Target, a Thoeris anti-defense 2-like domain-containing protein: MHINEAVKQALEVGGEIYRESAKLDCSDIYATIKPTNSYDTCILIVKAKKRNKRSSRNWNPTADDLIADDWQVIKE

Starting antibody Fv: VH: QVQLQESGAEVMKPGASVKISCKATGYTSSTLDIEWVKQRPGHGLEWIGEIDIKDGDTYYNEKFKGKATFTADTSSNTAYMQLSSLTSEDSAVYYCARPTALRKYWGQGTTLTVSS VL: DIELTQSPATLSVTPGDSVSLSCRASQSVGFDFHWYQQKSHESPRLLIKYASVLISGIPSRFSGSGSGTDFTLSINSVETEDFGMYFCQQTRGDPDTFGGGTKLEIK

The site includes strand residues E16, K34, I43, I45, K53 to R57 and I74, and loop residues such as D40, K50 to N52, K75 and E76. Antibody residues are marked VH or VL and numbered sequentially along each chain; unmarked residues are the target's. All structures and binding effects here are computed, not measured.

## Step 1

Q: VH E50 forms a salt bridge with R51, VH L102 rests against V13, G14, K75 and E76, and VL D32 hydrogen-bonds to S55. Would VH E50->D/VH L102->S/VL D32->S help or hurt the interaction?

A: Hurt, badly, by prediction. No reliable pose emerges. All three side chains shrink and may no longer reach their partners.

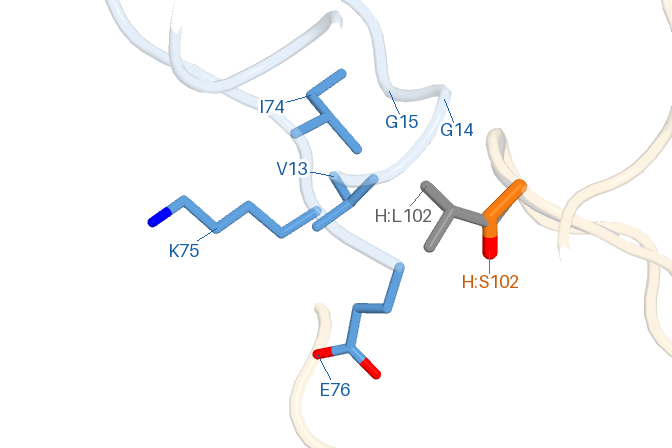
VH L102->S on the earlier pose near V13, K75 and E76, with the old side chain gray, the new orange and the target blue. Each close-up shows one of several predicted models, with close polar atoms joined by dashes; the discussion ignores those that don't recur across predictions.

## Step 2

Q: VH L102 lies against V13, G14, K75 and E76, and VL F31 against R57. Is VH L102->F/VL F31->Q enhancing, neutral or detrimental?

A: Strongly detrimental to predicted affinity. The variant cannot be placed with confidence. Phenylalanine may fit the leucine's space poorly, while glutamine gives up a nonpolar face against R57.

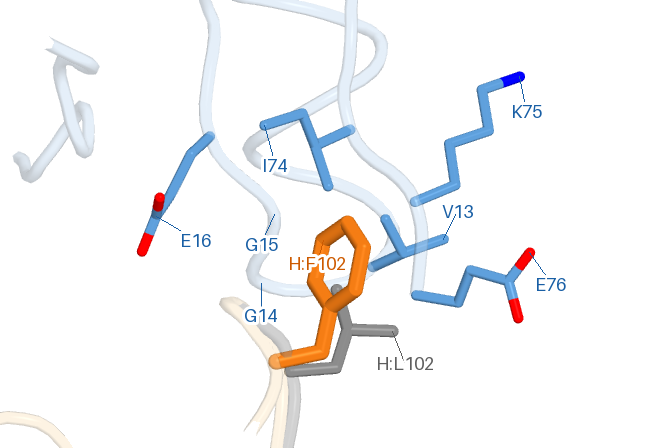
VH L102->F on the earlier pose, near E16, I74, K75 and E76.

## Step 3

Q: VL F31 touches R57, and VL R92 touches R54 despite their like charges. Is VL F31->H/VL R92->Q an upgrade or a downgrade?

A: A predicted downgrade. The pose is uncertain, but lost packing may outweigh any relief from repulsion.

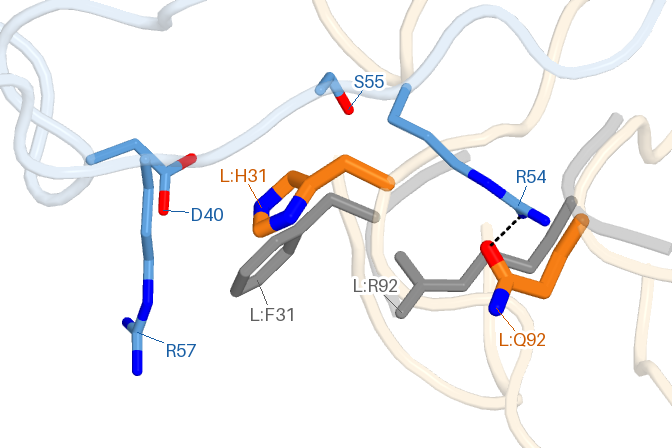
VL F31->H/VL R92->Q beside R54, S55 and R57.

## Step 4

Q: VH A101 touches E16 and I74 and shares a backbone hydrogen bond with E76, while VL F31 meets R57. If I introduce VH A101->P/VL F31->H, does binding go down?

A: Yes, predicted binding drops sharply. There is no dependable structure. Proline could disturb the backbone bond, but histidine, now in two losing variants, is also suspect.

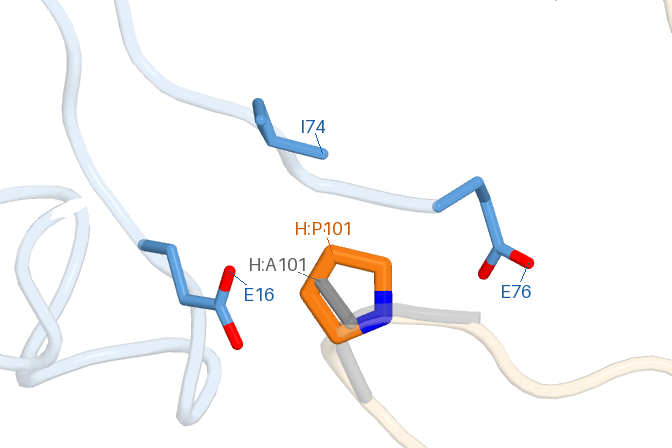
VH A101->P beside E16, I74 and E76.

## Step 5

Q: VL F31 leans on R57, and VL V53 on K34. Is VL F31->L/VL V53->A likely to harm binding?

A: No, it is predicted to be about neutral, and the swaps are not kept. Leucine contacts R57 and I43, suggesting that a ring is not essential here. Alanine only grazes K34, and VL K49 loses its salt bridge with E16, so gains and losses may cancel.

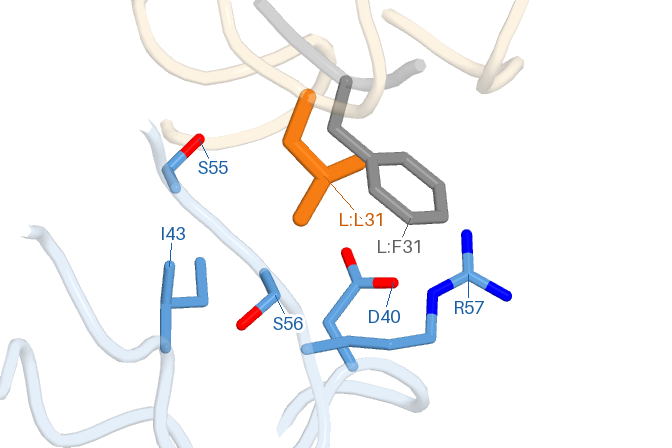
VL F31->L beside I43 and R57.

## Step 6

Q: VH A101 contacts E16, I74 and the E76 backbone; VH R103 has no steady partner. True or false: VH A101->P/VH R103->H would outperform the best design so far.

A: False, it is expected to underperform. Its placement is unresolved. Proline lacks a backbone NH and may cost the bond to E76, though histidine could also unsettle this CDR-H3 loop.

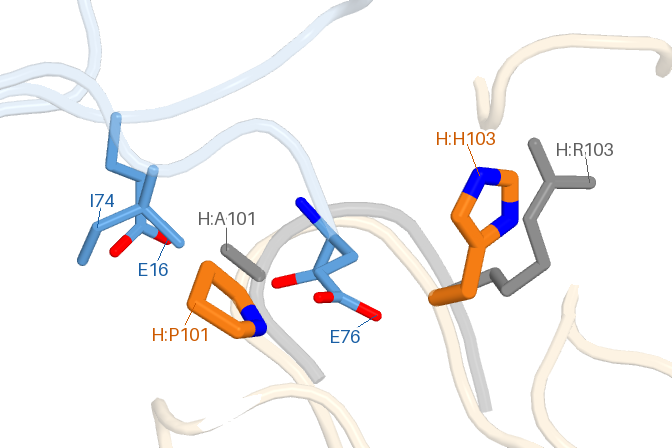
VH A101->P/VH R103->H on the earlier pose, near E16, I74 and E76.

## Step 7

Q: VH Y59 lies along K50 and R51, while VL G93 makes no lasting contact. Would VH Y59->Q/VL G93->T help or hurt?

A: Hurt, with a large computed loss. No trustworthy pose results. The ring probably supports the long stems of both basic residues, though threonine might also strain CDR-L3.

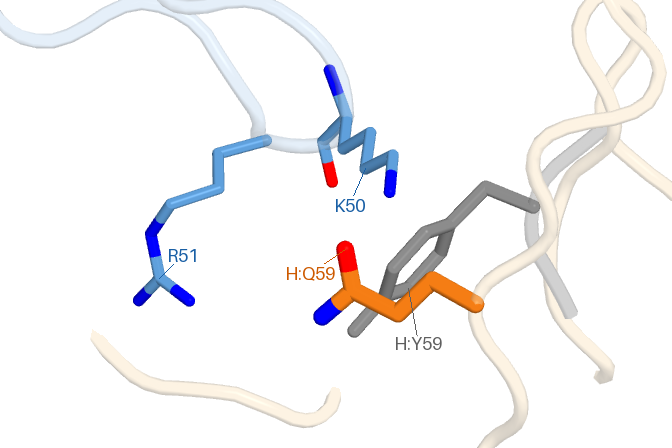
VH Y59->Q beside K50 and R51.

## Step 8

Q: VH Y59 contacts K50 and R51, and VH T100 touches E76. Classify VH Y59->N/VH T100->D: enhancing, neutral or detrimental?

A: Severely detrimental, as modelled. The new contacts are uncertain, but the ring is again missing, and aspartate may repel E76.

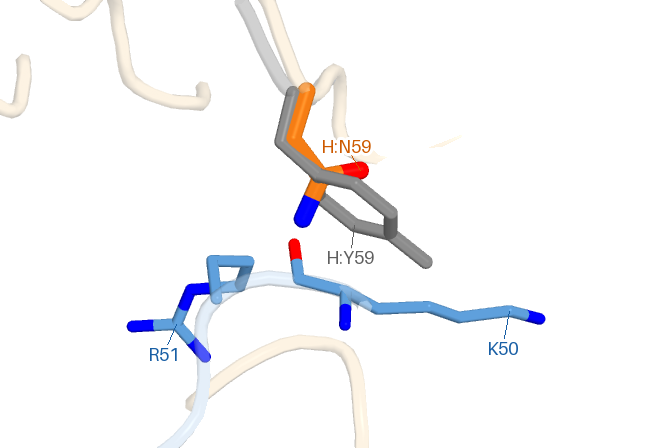
VH Y59->N on the earlier pose, near K50 and R51.

## Step 9

Q: VH S30 has no regular target contact, and VH T100 sits against E76. Is VH S30->R/VH T100->G an upgrade or a downgrade?

A: A downgrade in predicted binding. With no clear pose, one possibility is that glycine gives up the E76 contact and loosens CDR-H3.

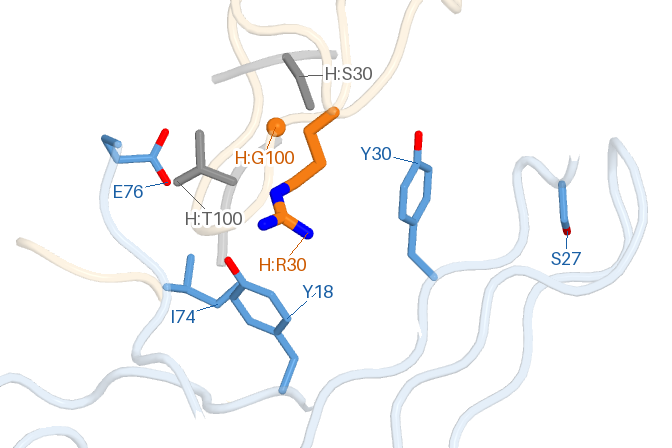
VH S30->R/VH T100->G with the target's S27, Y30 and E76.

## Step 10

Q: VH Y59 rests on K50 and R51, and VL R92 on R54. If I introduce VH Y59->R/VL R92->K, does binding go down?

A: Yes, it is computed to fall steeply. The geometry is unsettled. Arginine plausibly repels K50 and R51, and lysine keeps the like charge near R54.

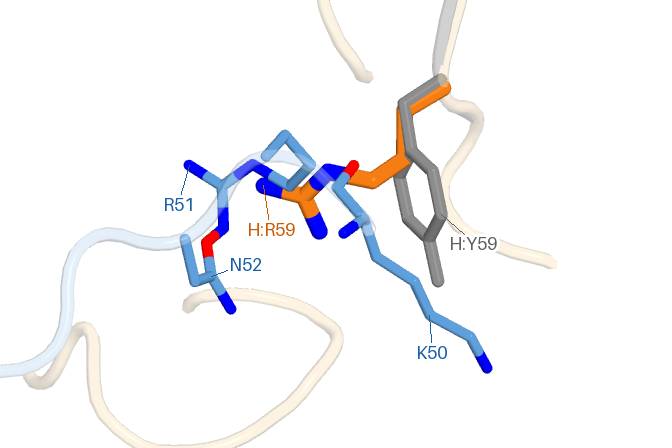
VH Y59->R on the earlier pose, near K50, R51 and N52.

## Step 11

Q: Neither VH T31 in CDR-H1 nor VL G93 in CDR-L3 touches the target consistently. Is VH T31->N/VL G93->E likely to be harmful?

A: No, it is predicted to be beneficial, and both swaps carry forward. VL E93 forms a salt bridge with R54, while VH N31 finds no steady partner. The new charge pair is the likelier cause, perhaps offsetting repulsion from neighbouring VL R92, but neither swap is tested alone.

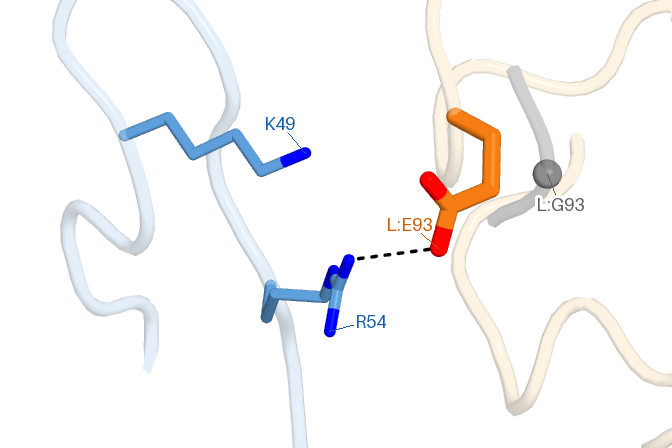
VL G93->E with the target's K49 and R54.

## Step 12

Q: VH E50 packs and pairs with R51, VL F31 contacts R57, and VL T91 brushes N52 and K53. True or false: VH E50->D/VL F31->V/VL T91->S would outperform the best design so far.

A: False, it is predicted to fall far short. Aspartate keeps the R51 salt bridge without the packing, valine touches S55, S56 and R57, and serine has no stable contact. VH E35 loses its bridge to R51, and VL Y50 and VL S52 lose hydrogen bonds to R57. These losses apparently outweigh new bridges from VH D52 and VH D55 to K50.

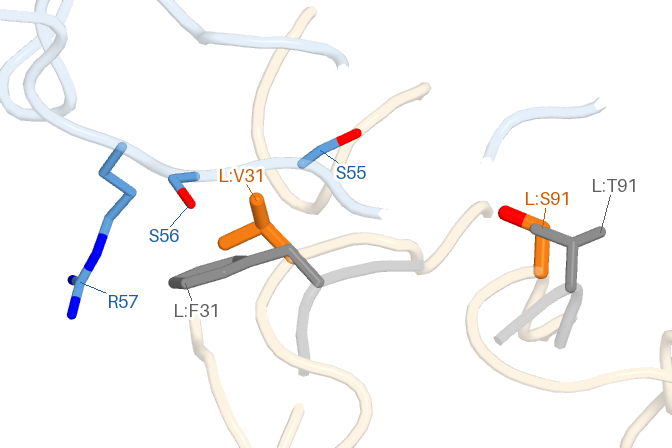
VL F31->V/VL T91->S with S55, S56 and R57.

## Step 13

Q: VH L102 nestles against V13 to G15, K75 and E76. VL D94 pairs with R51 and hydrogen-bonds to N52. Would VH L102->M/VL D94->Y help or hurt?

A: Hurt, heavily, in the prediction. No convincing pose appears. Tyrosine removes a charge partner of R51, and flexible methionine may fit less snugly than leucine.

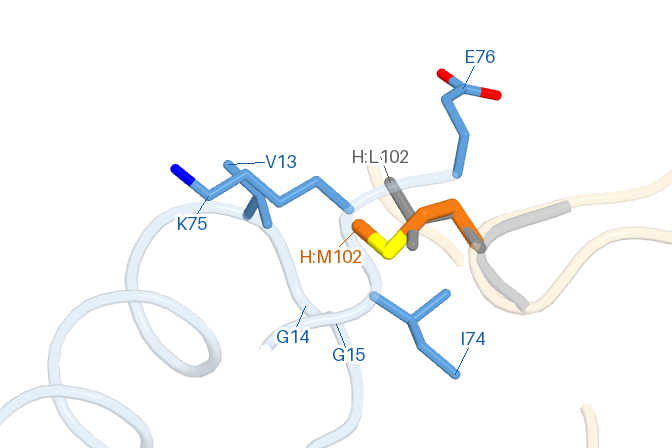
VH L102->M on the earlier pose, near V13, K75 and E76.

## Step 14

Q: VH A101 touches E16 and I74, VL F31 touches R57, and VL V53 touches K34. Classify VH A101->P/VL F31->Y/VL V53->I: enhancing, neutral or detrimental?

A: Enhancing, as computed, and all three swaps are kept. Proline rests on I74, tyrosine retains R57, and isoleucine reaches I43 as well as K34. VH L102 trades G14 for E16 and I74. Better nonpolar packing may outweigh the hydrogen bonds lost to S55 and D40.

The same proline appears in the losses of steps 4 and 6. It may cost less here because the backbone bond to E76 is already absent, or its companions may compensate.

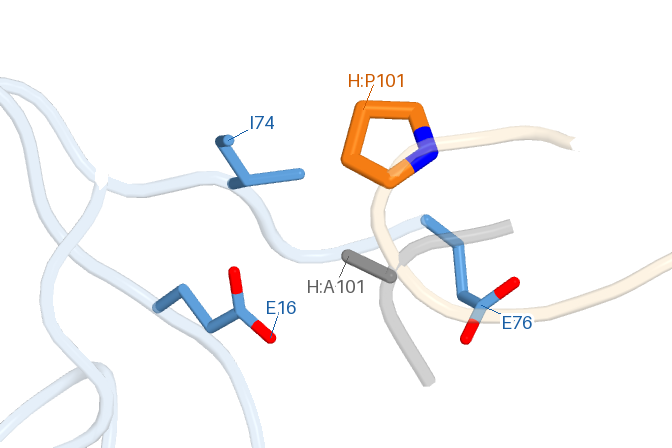
VH A101->P with E16, I74 and E76.

## Step 15

Q: VH L102 now contacts E16, I74, K75 and E76, and VL D96 forms a salt bridge with R51. Is VH L102->A/VL D96->T an upgrade or a downgrade?

A: A large predicted downgrade. Alanine reaches only E76, threonine scarcely meets R51, and VL T91 and VL D94 lose their hydrogen bonds to N52. Two patches seem to weaken at once, and new salt bridges to K50 again fail to compensate.

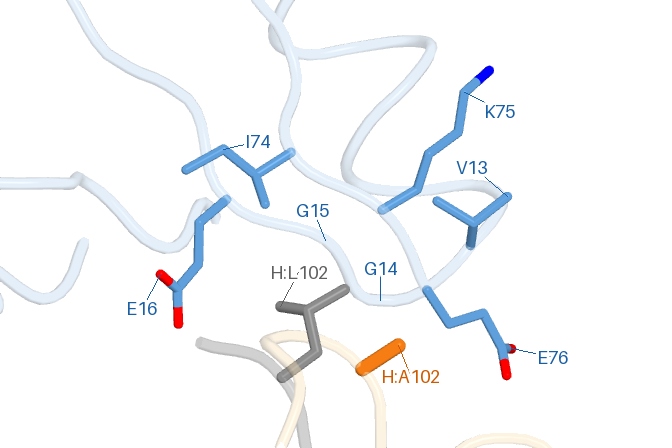
VH L102->A beside E16, I74, K75 and E76.

## Step 16

Q: VH R103 now lies against E76 in a salt bridge, and framework residue VL K49 pairs with E16. If I introduce VH R103->N/VL K49->R, does binding go down?

A: No, predicted binding goes up, and both swaps stay. Arginine keeps the E16 bridge, asparagine hardly reaches E76, and VH E35 loses its bridge to R51. Arginine might pair with E16 at a better angle, but the contacts do not explain the gain.

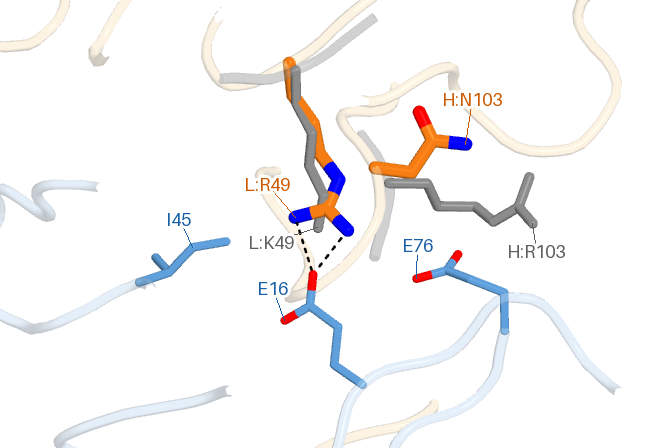
VH R103->N/VL K49->R with E16, I45 and E76.

## Step 17

Q: VH D57 pairs with K50, VL T91 makes a backbone hydrogen bond with N52, and VL D94 engages R51 and N52. Is VH D57->N/VL T91->Y/VL D94->E likely to be harmful?

A: Yes, it is expected to be very harmful. The pose is unreliable. A lost charge, added bulk and a longer acid could each disturb the fit around K50 to N52.

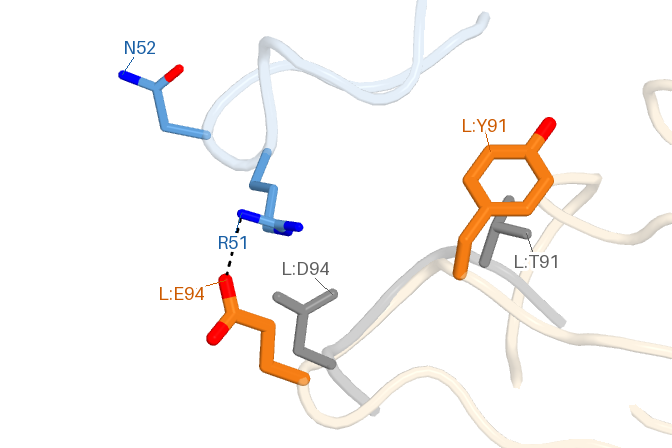
VL T91->Y/VL D94->E beside R51 and N52.

## The resulting design

The overall best design comes from step 16 and is predicted to bind far better than the start. It carries VH T31->N/VH A101->P/VH R103->N and VL F31->Y/VL K49->R/VL V53->I/VL G93->E. Its interface is modelled with confidence and includes a backbone hydrogen bond between VH N31 and S27.

Final sequence: VH: QVQLQESGAEVMKPGASVKISCKATGYTSSNLDIEWVKQRPGHGLEWIGEIDIKDGDTYYNEKFKGKATFTADTSSNTAYMQLSSLTSEDSAVYYCARPTPLNKYWGQGTTLTVSS VL: DIELTQSPATLSVTPGDSVSLSCRASQSVGYDFHWYQQKSHESPRLLIRYASILISGIPSRFSGSGSGTDFTLSINSVETEDFGMYFCQQTREDPDTFGGGTKLEIK

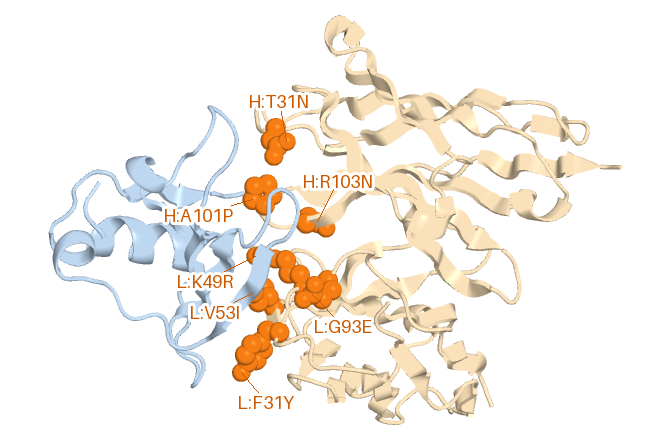
The final complex, target pale blue and binder pale orange, with side chains changed from the start as orange spheres.

## What this target wants

The predictions favor acids around the basic stretch from K50 to R54: VH E50, VL D94 and VL D96 at R51, VH D57 at K50, and VL E93 at R54. Aromatic VH W47 and VH Y59 add packing against R51.

Along S55 to R57, they favor hydrogen bonds from VL D32, VL Y50 and VL S52, with a sizeable, mostly nonpolar residue at VL 31, such as tyrosine, phenylalanine or perhaps leucine. VL I53 covers K34 and I43, and a basic residue at VL 49 meets E16. In CDR-H3, VH P101 and VH L102 supply nonpolar contact around I74.

The predictions argue against replacing VH L102 or VH Y59, resizing or neutralizing the three acids at R51, and putting histidine or glutamine at VL 31. Every such variant fares worse, though each carries other swaps, so the blame on any single position remains an inference.